# An antibody Fv against an EthD domain protein

The target is an EthD domain-containing protein from the fungal family Sporocadaceae, and the sequence used here may be just one domain of it. Its site comprises helical surfaces, an exposed strand and the proline-containing loop that leads into that strand.

Target sequence: MAPVILNVAYPSGSDFNVEYYTSKHIPLAVEGWKAITSGLKDWKLYTPLGDNSPYAAVLEVTFESMEALVSVQTKAPAELQTKLKEDLVNYSTKPPSMWVSELKASL

Starting heavy and light variable domains: VH: EVQLVESGGGLVKPGGSLKLSCAASGFTFSLYAMSWVRQTPEKRLEWVATISALGEKTYYPDSVKGRFTISRDNAKNSLYLQMSSLRSEDTAMYYCARDSNQIWFWGYFEYWGQGTSVTVSS VL: EIVLTQSPALMAASPGEKVTITCSVSLSLKGAYIFWYQQKSETSPKPWIYGASDLNSGVPVRFSGSGSGTSYSLTISSMEAEDAATYYCQQNRRLPWTFGGGTKLEIK

A model of the two together, with the target as the first chain:
């Protein structure tokens, strides 16, 4: 099973609050998802060094498999999903884009 | 290119049933939540149903809950809406719509089909 | 449920006029939950503005979106004939997803 990455990206101009996101939002998601699966392996948040990026922030969440990723979507309590969606206003003025990538090569 | 093609609309009498279909192409269907949105003769848009990417969760407004069933067949790249106990207020153009985000249902409809017309009249 | 009220329901504008369409929301939102669609006669709605202010791909730069709290706007800085359409706002903060009643914009 190849690892997969959930990408969550926020557009430039979103007034993105890195400190809130990393100290409050990500822990809320990760704690809830780890209660569902042991397959969440890592997360990394990137912000651009220049001003020609379409994104203010990009989160990469590594899951050991597509099955692990799908399990958090399908098994997360409705309360958790509501909390995560409603928390958006605390760190971004714009909605995220989300897509899944498969690892094809690495060092 | 993303394409969504609805079919199965028609004229039905009140109390009747109808099954709508939507054929999807140009994207990985099983990665996206899918929705039905309808437009009334008065041109109002109403969200009707949503189904998660693997079909494990479904969502409906109170106006159709218990009468409409959304389903999907990922092997056939197809979305369905089974409608029963139809009423005159269900008369509308029914659109198949794809959610903007992979995996999670976000509720922003990035792609719409051309629609299929349903008329409920005695 | 969250109610979106658009005004005006119908308007006309001459080429070159500035057009403003408003969407009032029954619950204070942030722009991240407000979206706009354009619908031309005999076609399906098209995504137009997302997150209250970001233009979708292919949307002319004469369009802009703004607003906060309970009041949001779509603005056309200089009306063109191709902008004649019906415009809908939508919220996705809470189920059920709801749309405004639409604003039909005609060319004079």
């Amino acid at each position: 099973m190849a690892p997969v990455i959930l990408n969550v990206a926020y557009p430039s101009g979103s007034d993105f609050n890195v400190e809130y996101y990393t100290s409050k939002h990500i822990p809320l998601a990760v704690e809830g998802w780890k209660a569902i699966t042991s397959g969440l392996k890592d997360w990394k948040l990137y912000t651009p060094l220049g001003d020609n990026s379409p994104y203010a922030a990009v989160l990469e969440v590594t899951f050991e498999s597509m099955e692990a990723l799908v399990s958090v979507q399908t098994k997360a309590p409705a309360e958790l999903q509501t909390k995560l969606k409603e928390d958006l206003v605390n760190y971004s003025t714009k909605p995220p884009s989300m897509w899944v990538s498969e690892l094809k090569a690495s060092l | 290119e993303v394409q969504l093609v609805e079919s199965g609309g028609g004229l039905v009498k009140p109390g009747g049933s109808l099954k709508l279909s939507c054929a999807a192409s140009g994207f990985t269907f099983s990665l996206y939540a899918m929705s039905w949105v309808r437009q009334t003769p008065e041109k109002r848009l109403e969200w009707v149903a949503t189904i998660s990417a693997l079909g494990e969760k479904t969502y409906y407004p109170d106006s159709v809950k218990g009468r409409f069933t959304i389903s999907r067949d990922n092997a056939k790249n197809s979305l369905y809406l089974q409608m029963s106990s139809l009423r005159s207020e269900d008369t509308a153009m029914y659109y198949c719509a794809r959610d903007s985000n992979q995996i999670w249902f976000w509720g922003y409809f990035e792609y719409w089909g051309q629609g299929t017309s349903v008329t409920v009249s005695s | 449920e969250i109610v979106l009220t658009q005004s005006p329901a119908l308007m006309a504008a001459s080429p070159g006029e500035k057009v403003t369409i408003t969407c009032s929301v029954s619950l204070s939102l942030k722009g991240a939950y407000i979206f706009w669609y354009q619908q031309k006669s005999e076609t399906s709605p098209k995504p137009w503005i997302y997150g209250a202010s970001d233009l979708n791909s292919g949307v002319p730069v004469r369009f802009s979106g703004s607003g906060s709290g309970t009041s949001y706007s779509l603005t056309i800085s200089s009306m063109e004939a191709e902008d004649a359409a019906t415009y809908y706002c939508q919220q996705n903060r809470r189920l059920p997803w709801t749309f405004g009643g639409g604003t039909k914009l005609e060319i004079k």

Binder residues carry the prefix H: or L: and are numbered sequentially along each chain, not by an antibody scheme. Residues without a prefix belong to the target. All structures and binding effects described here are computed rather than measured. Each variant is built on and compared with the reference, the best design up to that point.

## CDR-L1 and the helix around Lys85

For this binder, L:Tyr33Trp is predicted to help binding. The tyrosine in CDR-L1 lies against Lys85, Leu88 and Val89 and hydrogen-bonds to the Lys85 backbone. Tryptophan gives up that bond in this model, but keeps the packing and extends it to Glu86. Its broader ring plausibly covers more of the helix. This variant becomes the reference.

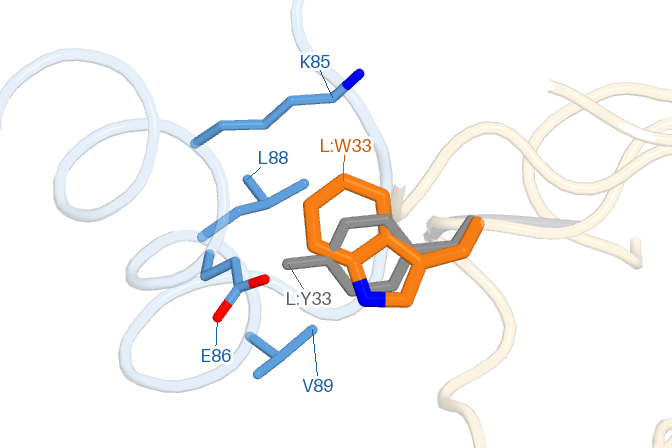
L:Tyr33Trp beside Lys85, Glu86, Leu88 and Val89, with the old side chain gray, the new one orange and target residues blue. Here and below, any dashes link polar atoms that lie close in one sampled model; the description keeps to bonds found in a majority of the models.

Following L:Ala32Tyr, the binder is expected to bind much more weakly. Alanine touches Lys94, whereas tyrosine meets Leu88 and Val89 and hydrogen-bonds to the Val89 backbone. Meanwhile H:Trp106 loses Leu88. The ring may disturb neighboring packing, at a cost its new contacts cannot repay.

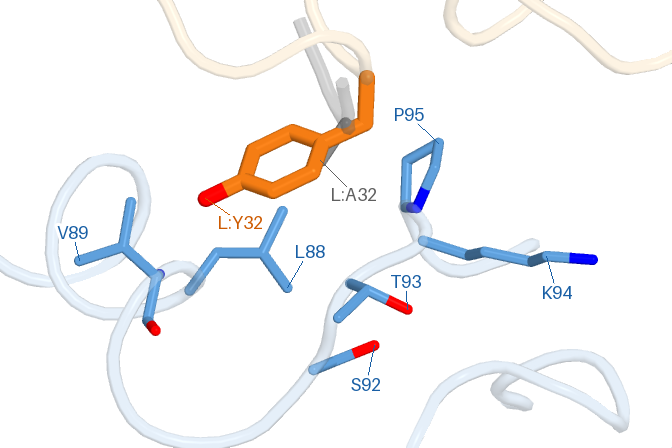
L:Ala32Tyr with Leu88, Val89 and the stretch from Ser92 to Pro95.

The H:Lys57Arg, L:Ala32Ile variant is predicted to bind about as well as the reference. In CDR-H2, arginine preserves the lysine's contacts with Thr74 and adds a hydrogen bond to the Ala76 backbone. Isoleucine reaches beyond Lys94 to Leu88, Thr93 and Pro95. Light position 32 thus seems to have room for a medium aliphatic group, but neither mutation is kept.

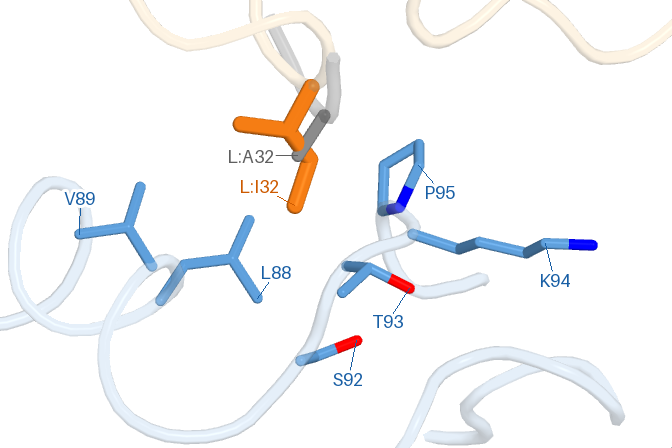
L:Ala32Ile with Leu88, Val89 and the stretch from Ser92 to Pro95.

## The heavy chain and the helix around Gln73

The H:Glu56Arg, H:Trp104Phe mutant should, by prediction, bind more tightly than the reference. In CDR-H2, glutamate hydrogen-bonds to Thr74; arginine instead forms a salt bridge with Glu67 and lies along Val70 and Thr74. In CDR-H3, phenylalanine retains the tryptophan's largely hydrophobic pocket of Leu6, Trp33, Val72, Gln73 and Met98, while giving up Leu69 and a hydrogen bond to Gln81. H:Ile103 picks up Leu69, and H:Lys57 slips from Thr74.

Better charge pairing or an easier pocket fit could each be responsible, and the variant does not separate them. Both mutations enter the reference.

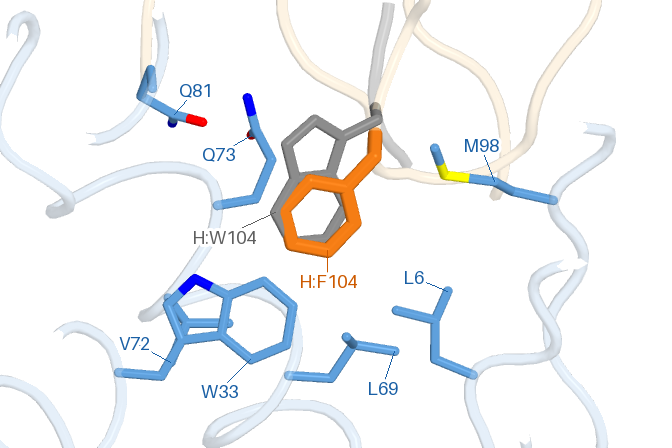
H:Trp104Phe among Leu6, Trp33, Leu69, Val72, Gln73, Gln81 and Met98.

The model estimates that H:Lys57Arg with L:Arg93Leu leaves binding essentially unchanged. Where lysine now only grazes Thr74, arginine hydrogen-bonds to the backbones of Thr74 and Ala76. In CDR-L3, leucine still touches Glu86 but cannot keep the arginine's salt bridge, and L:Trp33 also loses Glu86. The effects may cancel, or all may be small. The reference stands.

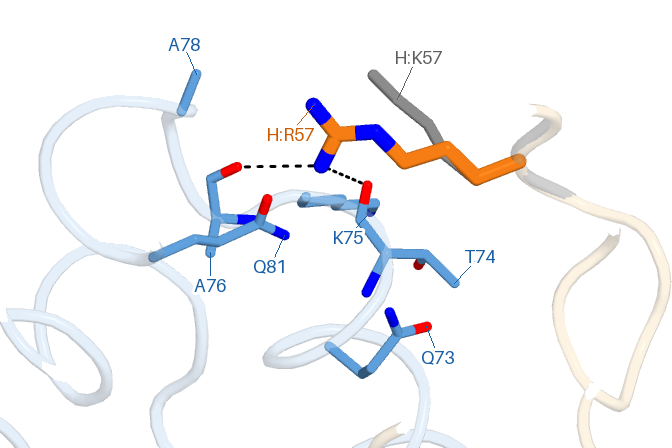
H:Lys57Arg near Gln73, Thr74, Lys75, Ala76, Ala78 and Gln81.

The short version for H:Ser52Asp with H:Ile103Val: likely worse binding. In CDR-H2, aspartate settles against Thr74, which serine only brushes. In CDR-H3, the shorter valine keeps Leu69 but trades Gln73 for Val70. H:Phe105 moves onto Gln73, and H:Arg56 leaves Val70. Either an unpaired charge at the interface or reduced hydrophobic bulk could account for the loss.

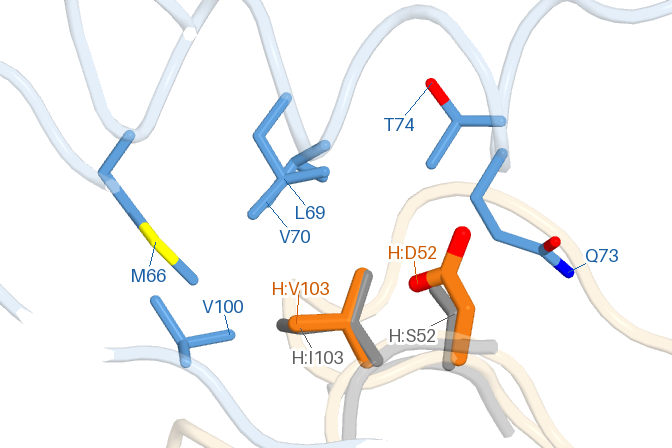
H:Ile103Val and H:Ser52Asp with Met66, Leu69, Val70, Gln73, Thr74 and Val100.

## The light chain at Glu86 and Pro95

For this binder, L:Phe35Tyr with L:Arg93Glu is predicted to be roughly binding-neutral. The ring at light position 35 nearly leaves Pro95, and glutamate stays beside Glu86 without a salt bridge. L:Trp33 gains Pro95 and a hydrogen bond to the Lys85 backbone, while H:Asn101 and H:Trp106 lose bonds to Pro96 and Lys85, respectively. Tolerance of a charge reversal suggests that the L:Arg93 salt bridge is dispensable. The pair is not adopted.

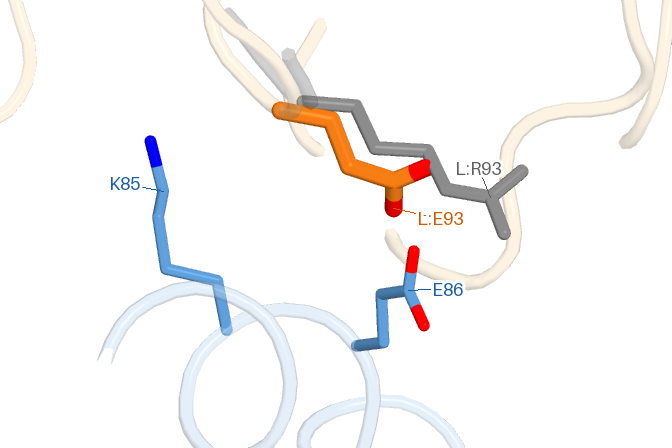
L:Arg93Glu beside Lys85 and Glu86.

Following L:Gly51Asp and L:Arg94Leu, the modelled binding is weaker. Aspartate in CDR-L2 rests on Pro95, which glycine scarcely reaches. Leucine in CDR-L3 forfeits the arginine's salt bridge to Glu86 and finds no stable partner. H:Asn101 also loses Pro96 and Ser97, and H:Phe104 loses Val72. A charge against proline and the missing link to Glu86 are both plausible costs.

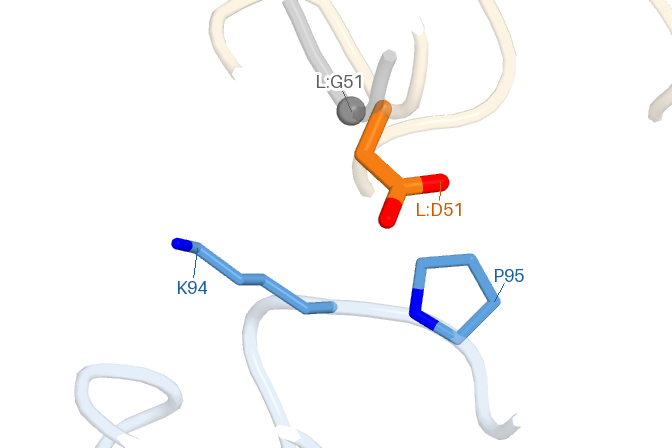
L:Gly51Asp near Lys94 and Pro95.

## The heavy-chain rim and the pocket

The H:Leu31Tyr variant is predicted to bind far worse. Leucine in CDR-H1 is only marginally in touch with Met66, and tyrosine makes a fuller contact. However, H:Arg56 loses Val70 and H:Asn101 loses Pro96 and Ser97, alongside gains for H:Lys57, L:Lys30 and L:Trp33. Leucine may help position the surrounding loops, though the contacts do not explain so large a drop.

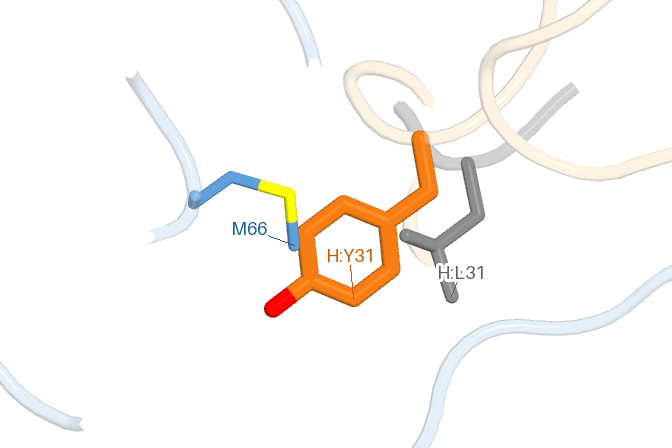
H:Leu31Tyr beside Met66.

The H:Tyr59Leu, H:Phe104Val mutant is expected to bind less tightly than the reference. In CDR-H2, a glancing contact between tyrosine and Gln73 disappears. Valine at heavy position 104 retains Gln73 and Met98 but no longer reaches Leu6, Trp33 or Val72. An underfilled pocket is the natural inference, although the other mutation may contribute.

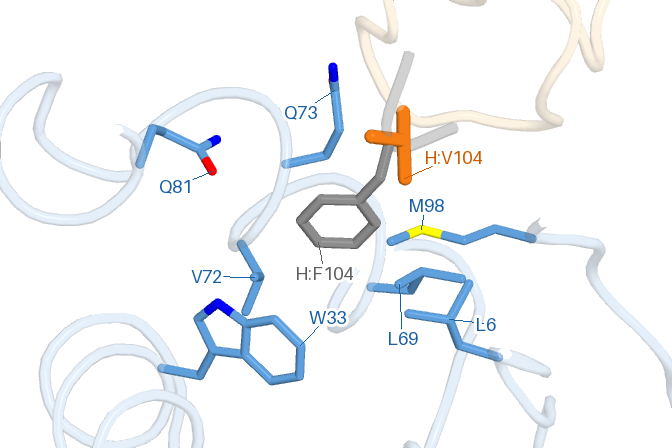
H:Phe104Val among Leu6, Trp33, Leu69, Val72, Gln73, Gln81 and Met98.

## CDR-L3 and the Lys85–Glu86 pair

The model estimates that L:Arg94Tyr makes little difference to binding. Tyrosine replaces the salt bridge to Glu86 with a hydrogen bond, so a neutral donor apparently serves as well as a charged one. Elsewhere, H:Trp106 switches its hydrogen bond from Lys85 to the Pro96 backbone, which H:Asn101 releases. The reference is unchanged.

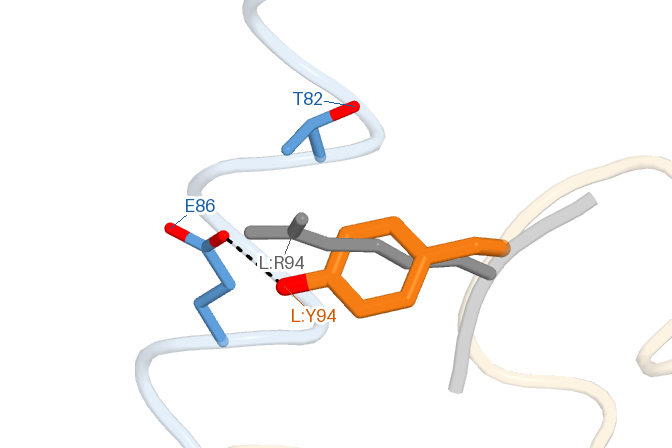
L:Arg94Tyr with Thr82 and Glu86.

The short version for L:Leu95Ser: likely no change in binding. Neither side chain makes lasting contact with the target, which probably explains the tolerance. H:Asn101 loses its bond to Pro96 and L:Phe35 leaves Pro95 without evident cost. The mutation is not retained.

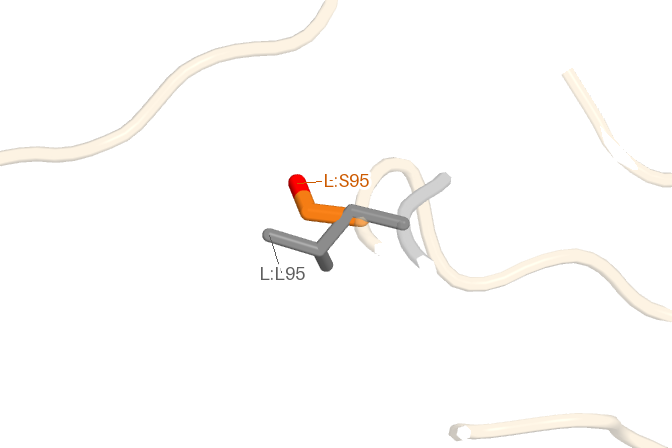
L:Leu95Ser, with no target residue close enough to be drawn.

For this binder, L:Asn92Asp with L:Arg94Phe is predicted to hinder binding. Aspartate preserves the main-chain hydrogen bond to Lys85 and adds a salt bridge. Phenylalanine, which lacks a hydrogen-bond donor, all but loses Glu86. As in the variant with leucine here, Glu86 has no polar partner at light position 94. That may be the cost, but neither variant isolates it.

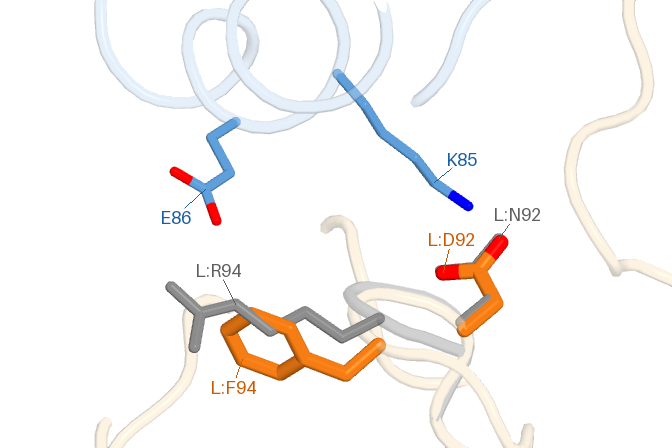
L:Asn92Asp and L:Arg94Phe beside Lys85 and Glu86.

## CDR-H3 and the exposed strand

Following H:Asn101Trp and H:Ile103Gln, the binder is predicted to bind much more weakly. In the reference, asparagine hydrogen-bonds to the backbones of Pro96 and Met98, and isoleucine lies against Leu69 and Gln73. The variant cannot be placed reliably, so its contacts are unknown. A bulky ring at the strand edge and an amide in place of a hydrophobic group could each disrupt the fit.

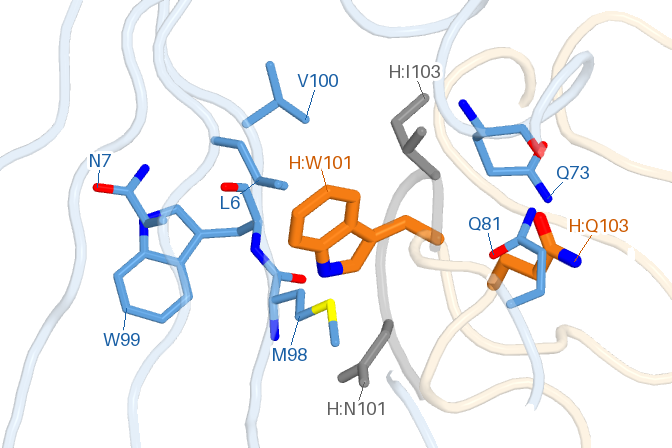
H:Asn101Trp and H:Ile103Gln laid onto the reference pose, with Leu6, Asn7, Gln73, Gln81, Met98, Trp99 and Val100.

The H:Gln102Tyr, L:Asp54Tyr variant binds far worse in the prediction. Glutamine pairs main chain to main chain with Met98, touches Trp99 and hydrogen-bonds to the Val100 backbone. Aspartate in CDR-L2 forms a salt bridge with Lys94. The variant docks differently, with H:Tyr102 at Gln73 and Thr74 and L:Tyr54 at Val70. One or both of the original residues probably help fix the binder's orientation.

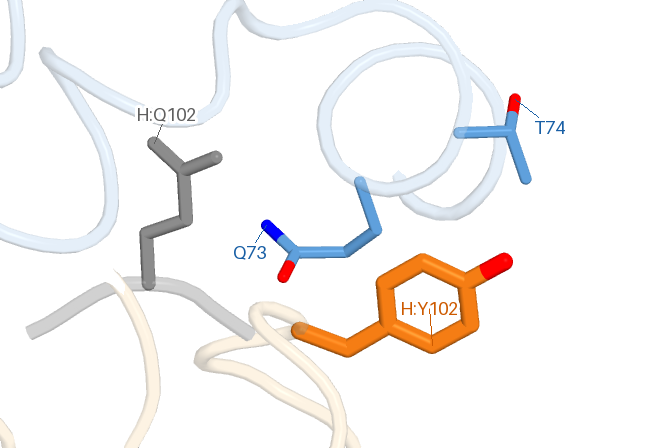
H:Gln102Tyr near Gln73 and Thr74, with the old binder laid onto the new pose.

## The flanks at Glu86 and Met66

The L:Arg93Leu, L:Arg94Tyr mutant should bind more tightly than the reference, according to the model. Both arginines give up their salt bridges to Glu86. Leucine lies against Lys85 and Glu86, while tyrosine hydrogen-bonds to Glu86 and also covers Thr82. H:Trp106 again trades its Lys85 bond for one to Pro96, and it leaves Leu88.

The tyrosine is neutral alone, as is the leucine alongside H:Lys57Arg, so the gain seems to depend on the combination. Together they may fit the helix more closely while preserving a donor for Glu86. This variant becomes the reference.

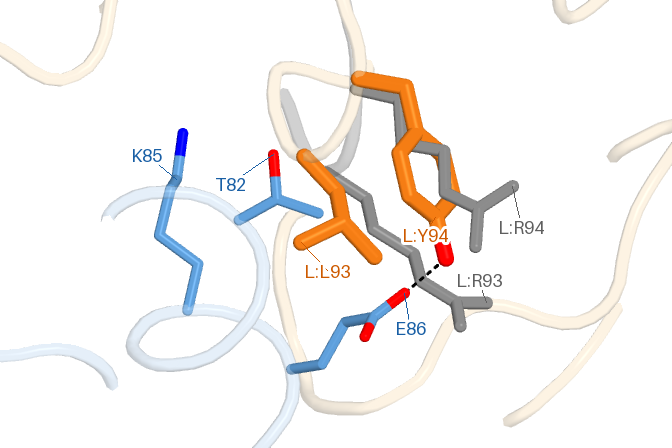
L:Arg93Leu and L:Arg94Tyr with Thr82, Lys85 and Glu86.

The model estimates that H:Leu31Asp greatly diminishes binding. The faint contact with Met66 vanishes, H:Gln102 loses its main-chain bond to Met98, H:Ile103 leaves Val70 and H:Trp106 leaves Lys85. Since tyrosine also fares badly here, leucine may matter by supporting the seating of CDR-H3 more than by touching the target.

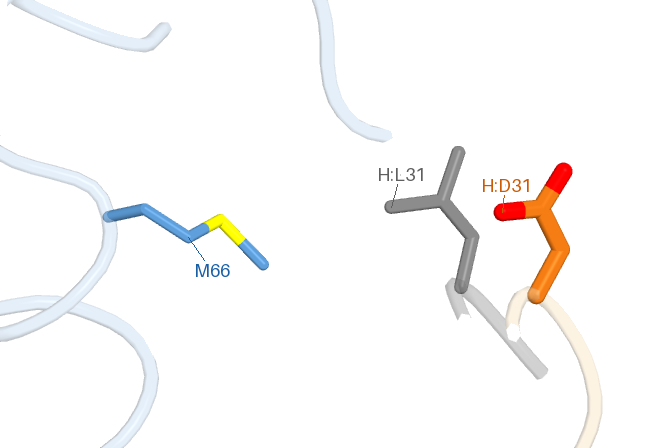
H:Leu31Asp near Met66.

## What the target wants from a binder

The best design carries H:Glu56Arg, H:Trp104Phe, L:Tyr33Trp, L:Arg93Leu and L:Arg94Tyr. It is predicted to bind far better than the starting Fv, and its interface is modelled with confidence.

Final sequences: VH: EVQLVESGGGLVKPGGSLKLSCAASGFTFSLYAMSWVRQTPEKRLEWVATISALGRKTYYPDSVKGRFTISRDNAKNSLYLQMSSLRSEDTAMYYCARDSNQIFFWGYFEYWGQGTSVTVSS VL: EIVLTQSPALMAASPGEKVTITCSVSLSLKGAWIFWYQQKSETSPKPWIYGASDLNSGVPVRFSGSGSGTSYSLTISSMEAEDAATYYCQQNLYLPWTFGGGTKLEIK

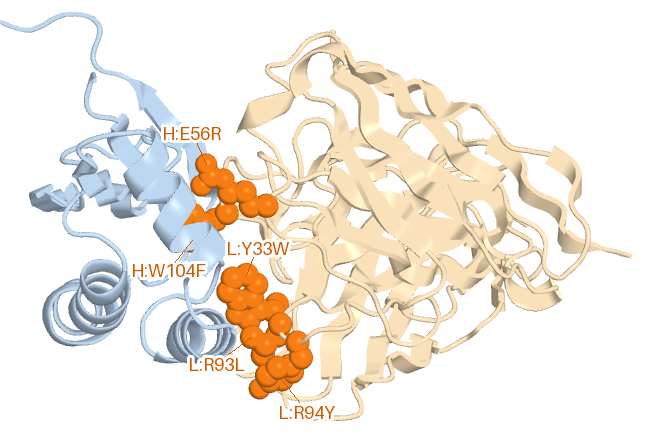
The final complex, with the target pale blue, the binder pale orange and side chains that differ from the start as orange spheres.

The predictions favor a CDR-H3 that combines strand recognition with hydrophobic packing. Compact, polar H:Asn101 and H:Gln102 bond to the backbone at Met98 and Val100. Aliphatic H:Ile103 covers Leu69 and Val70, an aromatic ring at heavy position 104 fills the pocket by Leu6 and Trp33, and H:Trp106 spans Lys85, Pro96 and Met98.

Around this core, they favor a broad ring at light position 33 against Lys85 and Leu88. In CDR-L3, the preferred pairing is leucine at 93 with a hydrogen-bonding tyrosine at 94 for Glu86. The favored design also matches charges, H:Arg56 with Glu67 and L:Asp54 with Lys94, although neither is tested alone.

The predictions argue against tyrosine at light position 32 and against replacing H:Leu31 with tyrosine or aspartate. Paired mutations also counsel caution over shrinking heavy positions 103 and 104, placing large rings at 101 and 102, or leaving light position 94 without a donor. Added contacts alone are a poor guide, since a local gain can come with losses elsewhere in the interface.